The starting design was a 94-residue minibinder directed against an AlpA family phage regulatory protein from Mesorhizobium. Every structure and binding outcome described here was predicted computationally, and none was measured.

Target sequence, possibly a single domain of the protein: MAKVYGAMTNATISVPRCKYVVEEFALDIMGWTASQLRYAQDYNGFPLPVRGMSVLVLETDDIARWARSRQYQVVRHTIGGT

Starting binder sequence: MTEKQLELYAELANKLYKNFKDIAASVSGVPVKVYVQIHEDGSITVSFKFPEDLSPEETKKYREKIEKKFKKNIKKIIKEYEENGIVKIFLFEQ

The predicted pose of the binder on its target:
Amino acid sequence: MAKVYGAMTNATISVPRCKYVVEEFALDIMGWTASQLRYAQDYNGFPLPVRGMSVLVLETDDIARWARSRQYQVVRHTIGGT
Amino acid sequence: MTEKQLELYAELANKLYKNFKDIAASVSGVPVKVYVQIHEDGSITVSFKFPEDLSPEETKKYREKIEKKFKKNIKKIIKEYEENGIVKIFLFEQ
Repeated sequence: MAKVYGAMTNATISVPRCKYVVEEFALDIMGWTASQLRYAQDYNGFPLPVRGMSVLVLETDDIARWARSRQYQVVRHTIGGT
Repeated sequence: MTEKQLELYAELANKLYKNFKDIAASVSGVPVKVYVQIHEDGSITVSFKFPEDLSPEETKKYREKIEKKFKKNIKKIIKEYEENGIVKIFLFEQ
């Protein structure tokens, strides 16, 4: 019998269906501190902000894809919808 | 959406985020979660959530004050960006 690693204990995150979020929103989505976000970007392949921008935004599809690959339970919902 | 439009909308989103956080902190003193989203069509949603342990009366009081101040500030912010395209900003309480 294969054990279900991560699926029983992984955090569930809600990634909004919008195109982009500001970086501080990504912290709330993942439940991370700024240091944890930086570490994930530097060493664990977490999405970097869109290049060439003076302000930091991340594509939500990239966040969702990364999280699924790391055994998070990912839901995509519209914040502000019913 | 072009790269120039994205840069504009990202700058606007960050400004809205900071403005809302400042207002929420000044009015309520409670940790209000603030979310800012940029949608495919370039519209922006600012949404917020109060802590679950606030009473309905406290929530209503803070909501009214925060929304009033934020809506006044949005008018000024929108004027700064109107020359660069259509600006659609939505405010939503979760």

Strand 1 of the binder lay alongside a target strand, with Ile38 forming backbone hydrogen bonds to target Lys19 and Tyr20. Binder residues Tyr35 to Glu40 covered target Cys18, Lys19, Tyr20, Val22, Phe25 and Asp28. Helix 1 rested against target Tyr20, Val50, Met53, Val55 and Val57, and its Tyr17 hydrogen-bonded to target Glu24. Binder Phe92 and Gln94 reached target Gly80 and Ile79, respectively. All mutations were made in the binder, with the starting design as the first lead.

## Trial 1: S47E

Ser47, on strand 2, grazed target Ile79. S47E was predicted to destabilize the complex severely. No reliable pose emerged, but a larger, charged side chain may be poorly tolerated here.

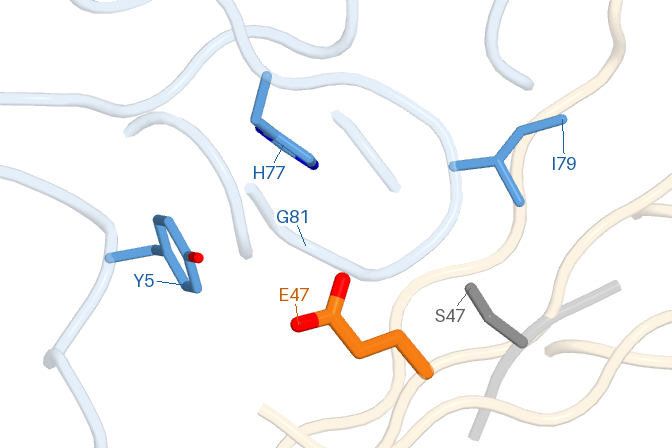
S47E with target Tyr5, His77, Ile79 and Gly81, showing the old side chain in gray, the new one in orange and target residues in blue. Here and below, any dashes link polar atoms that lie close in one sampled model; some don't hold up in repeat predictions, and the text doesn't count them.

## Trial 2: E3Q+Q37V+F92Y

Glu3 in helix 1 had no stable target contact, Gln37 on strand 1 touched target Cys18 and Phe25, and Phe92 on strand 3 touched target Gly80. With E3Q+Q37V+F92Y introduced, predicted affinity rose, and the variant became the current lead.

Val37 kept the earlier contacts and added target Val21 and Ile79, Gln3 hydrogen-bonded to the backbone of target Arg51, and Tyr92 made no lasting contact. Binder Thr45 and Phe90 also engaged target Gly81, and binder Ser47 settled against target Ile79. Valine favors strands and plausibly suited this nonpolar patch, but no mutation was tested alone.

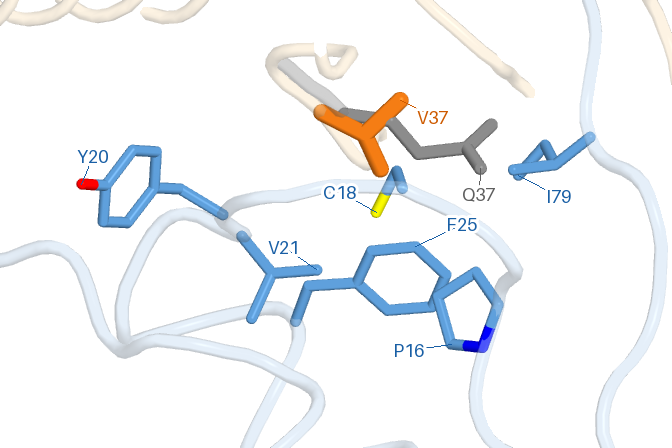
Q37V with target Cys18, Val21, Phe25 and Ile79.

## Trial 3: V36K

Val36, on strand 1, lightly touched target Val21, Val22 and Phe25. Modelled binding of V36K showed a large loss relative to the current lead. The variant could not be placed with confidence, possibly because lysine brought a charge into nonpolar surroundings.

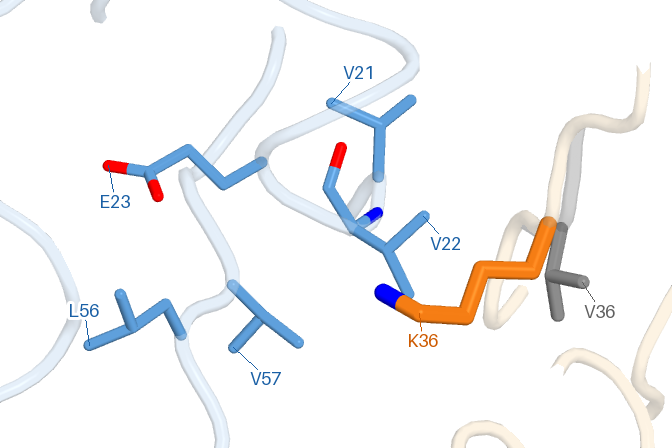
V36K, laid onto the earlier design's pose, with target Val21, Val22 and Val57.

## Trial 4: D41E

Loop residue Asp41 had no persistent target contact. The D41E variant was predicted to bind less tightly than the current lead. Glu41 only brushed target Thr82, which does not explain the loss.

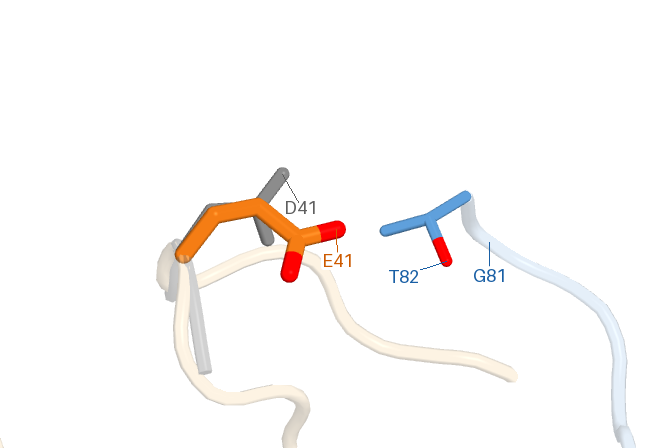
D41E with target Gly81 and Thr82.

## Trial 5: H39S

His39, on strand 1, lay against target Cys18 and Ile79 and hydrogen-bonded to the latter's backbone. Modelling H39S suggested much poorer binding. No dependable pose was obtained; serine was probably too short to bridge these target loop residues.

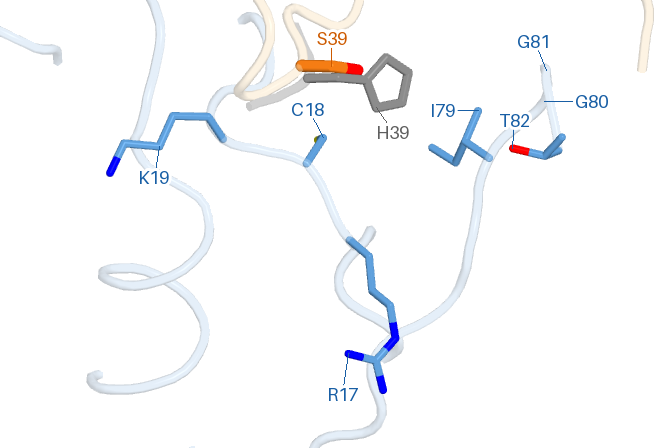
H39S with target Cys18, Ile79 and Gly81.

## Trial 6: D41V

Asp41, which lacked a stable target partner, was next replaced by valine. The D41V variant lost predicted affinity. Val41, like glutamate, merely grazed target Thr82. Since both retaining and removing the charge were unfavorable, aspartate may support the shape of the binder loop.

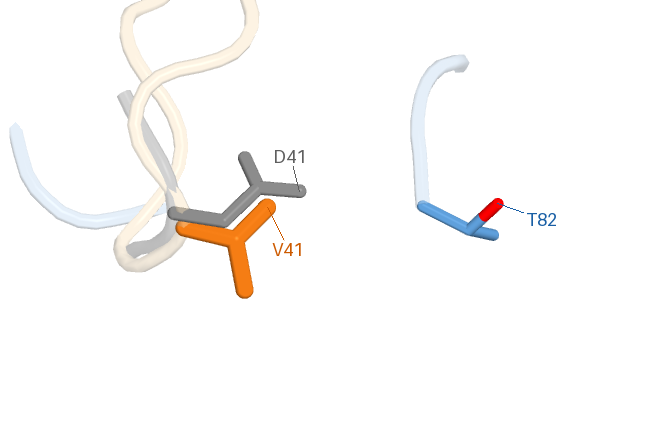
D41V with target Thr82.

## Trial 7: L6W

Leu6, in helix 1, contacted target Tyr20, Val50 and Met53. L6W left the predicted stability of the complex about unchanged and was not retained. Trp6 exchanged target Val50 for Lys19, and binder Tyr92 reached target Ile79. However, binder Ala10 lost target Val55, and binder Glu40 approached the like-charged target Asp61. These changes may have offset one another.

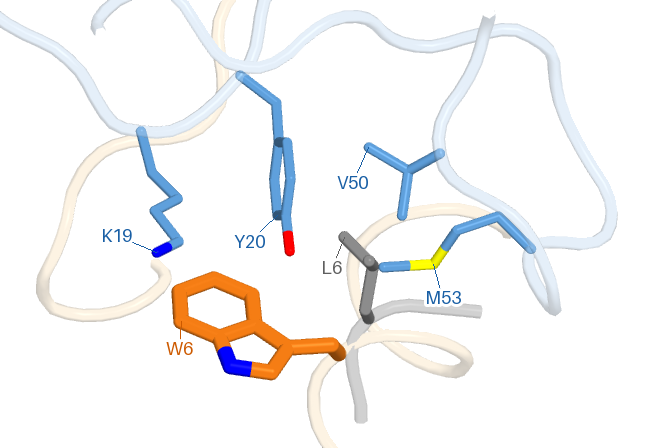
L6W with target Lys19, Tyr20, Val50 and Met53.

## Trial 8: S43L

Ser43, on strand 2, made no sustained target contact. With S43L introduced, computed affinity fell. Leu43 found no partner either, while binder Thr45 lost its hydrogen bond to target Gly81 and binder Ser47 lost its packing against target Ile79. Leucine may have disturbed the seating of strand 2.

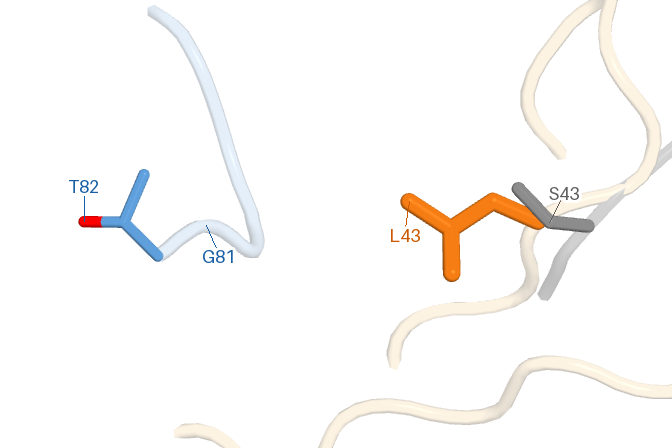
S43L with target Gly81 and Thr82.

## Trial 9: V36M

Val36 made only glancing contact with target Val21, Val22 and Phe25. Modelled binding of V36M showed a gain, and it became the current lead.

Met36 packed against target Val22 and paired with it through backbone hydrogen bonding. Helix 1 contacts were redistributed: binder Asn14 and Tyr17 gained target Ser54 and Val22, respectively, while binder Gln3 lost target Arg51 and binder Leu6 lost target Tyr20 and Met53. Binder Glu40 also neared target Asp61. Methionine, flexible like lysine but uncharged, probably fitted the nonpolar site and let the strand pairing extend.

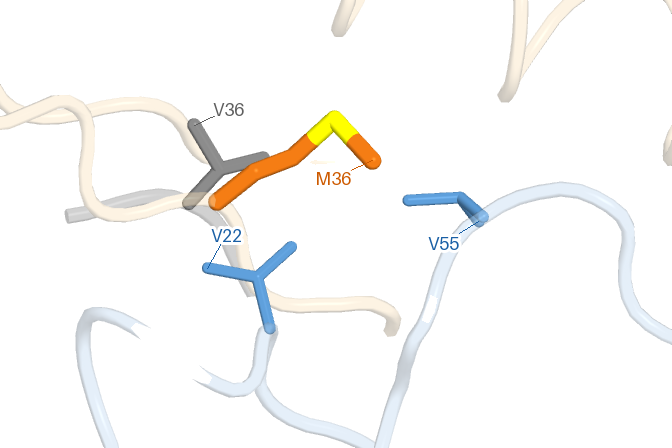
V36M with target Val22 and Val55.

## Trial 10: Q94N

The C-terminal Gln94 no longer contacted the target consistently. The Q94N variant was predicted to bind more tightly and became the current lead. Asn94 likewise lacked a stable contact, and binder His39 ceased packing against target Cys18 and Ile79, so the contacts do not account for the gain.

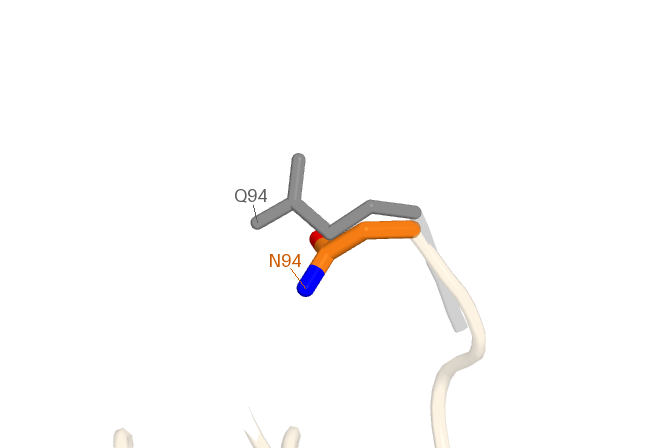
Q94N, with no target residue close enough to draw.

## Trial 11: K49Q

Lys49, on strand 2, had no regular target partner. Modelling K49Q suggested far poorer binding. Gln49 had no partner either, but the pose shifted. Binder Leu6, Glu7 and Glu11 gained contacts, while hydrogen bonds from binder Ala10 and Tyr17 to target Ser54 and Glu24 were lost. The positive charge may have helped orient the binder toward acidic target residues.

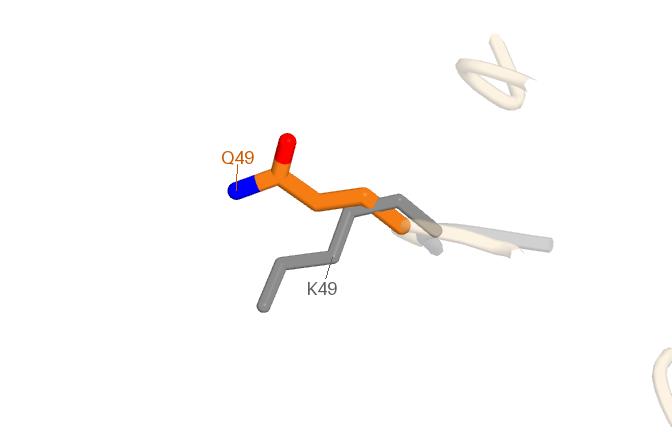
K49Q, with the old binder laid onto the new pose and no target residue close enough to draw.

## Trial 12: I86A

Loop residue Ile86 made no lasting target contact. The I86A variant lost predicted affinity. Ala86 also stayed out of the interface. Binder Lys49 formed a salt bridge with target Asp28 as binder Lys33 lost its packing there, and binder His39 regained target Cys18 and Ile79. The smaller side chain may have loosened the binder's own packing.

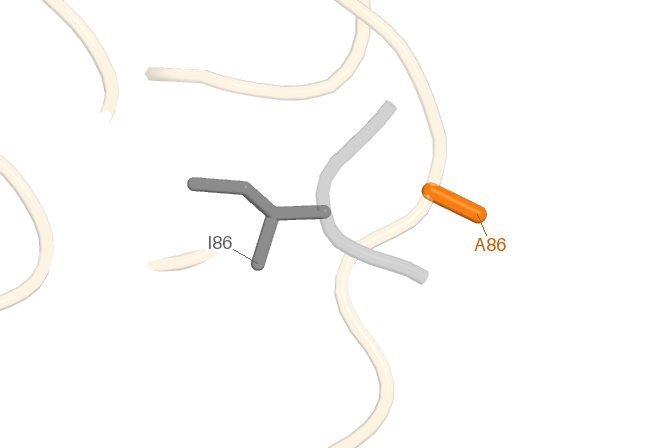
I86A, with no target residue in drawing range.

## Trial 13: S47E

In the current lead, Ser47 had no stable target contact. S47E was predicted to destabilize this complex severely as well. Glu47 did not engage the target, and target Asp28 lost its salt bridge with binder Lys33 and its hydrogen bond with binder Tyr35. The added negative charge may have disrupted this polar network indirectly.

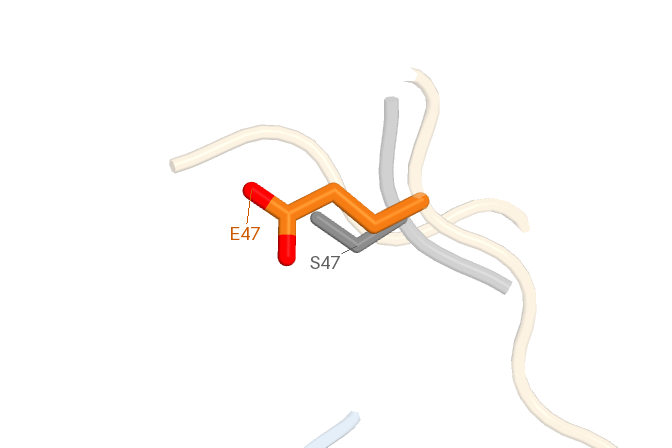
S47E, with no target residue near enough to show.

## Trial 14: H39F

His39 now rested against target Gly81. With H39F introduced, predicted affinity fell. Phe39 contacted target Arg17, Cys18 and Ile79, but binder Lys33 and Tyr35 lost their polar links to target Asp28. Together with H39S, this suggested that both the size and the polarity of histidine mattered.

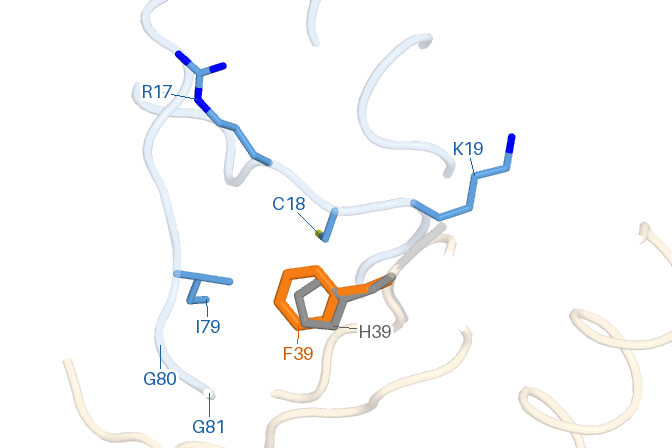
H39F with target Arg17, Cys18, Ile79 and Gly81.

## Trial 15: I38T

Ile38, on strand 1, paired with the backbone of target Lys19 and Tyr20 and packed against the latter. Modelled binding of I38T showed a large loss relative to the current lead. The pose was uncertain. Threonine keeps the branched shape and backbone groups, so the pairing probably depended on isoleucine's nonpolar bulk.

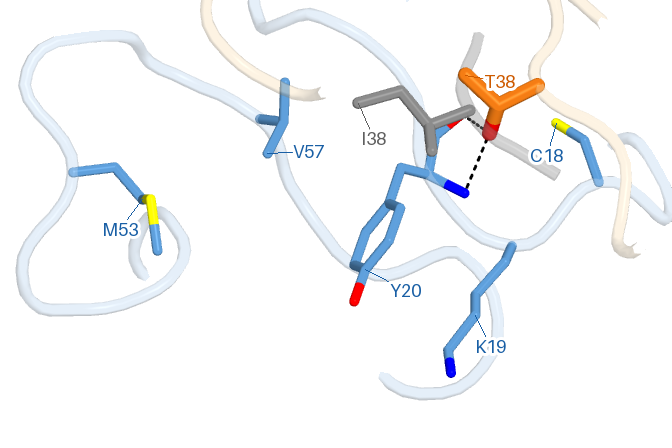
I38T with target Lys19, Tyr20, Met53 and Val57.

## Trial 16: S43N

Ser43 still lacked a persistent target contact. The S43N variant was predicted to bind less tightly than the current lead. Asn43 found no partner, and although helix 1 gained contacts, binder Lys33, His39 and Thr45 lost packing against target Asp28, Gly81 and Ile79, respectively. With leucine also disfavored, this position may require a small residue.

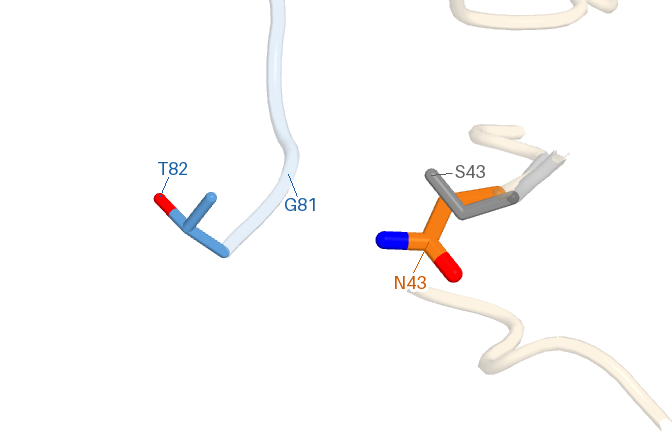
S43N with target Gly81 and Thr82.

## Trial 17: V87P

Loop residue Val87 had no sustained target contact. Modelling V87P suggested better binding, and the mutation was retained. Pro87 did not engage the target, so the contacts offer no explanation; proline may have stiffened the loop in a favorable conformation.

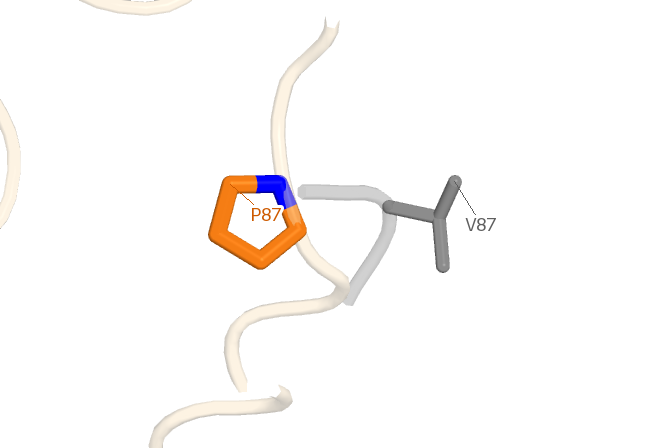
V87P, with no target residue close enough to draw.

## Final design and target preferences

The best design carried E3Q+V36M+Q37V+V87P+F92Y+Q94N. It was predicted to bind far better than the starting design, with a confidently modelled interface.

Final binder sequence: MTQKQLELYAELANKLYKNFKDIAASVSGVPVKVYMVIHEDGSITVSFKFPEDLSPEETKKYREKIEKKFKKNIKKIIKEYEENGIPKIFLYEN

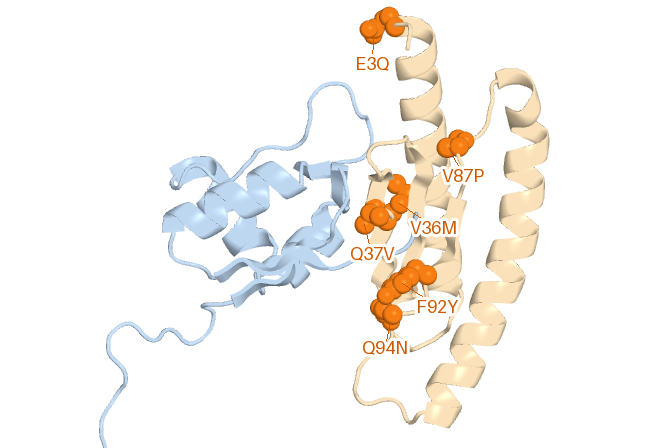
The final complex, with the target in pale blue, the binder in pale orange and side chains that differ from the start as orange spheres.

The predictions favor a binder strand that pairs with target Lys19 to Val22 and has a nonpolar center. Binder Met36 meets target Val22, binder Ile38 meets target Tyr20, and binder Val37, tested only in combination, covers target Cys18, Val21, Phe25 and Ile79. Histidine is preferred to serine or phenylalanine at binder position 39.

Around this center, the models place basic and hydrogen-bonding side chains against the target's acids: binder Tyr17 and Lys21 at target Glu24, and binder Lys33 and Tyr35 at target Asp28. Binder Thr45, Phe90 and Tyr92 cover the target loop at Ile79 and Gly81.

Within the binder, the predictions disfavor lysine at position 36, threonine at 38, larger residues at 43 and glutamate at 47. They also favor Asp41, Lys49, Ile86, Pro87 and Asn94, although none makes a stable target contact in the final model.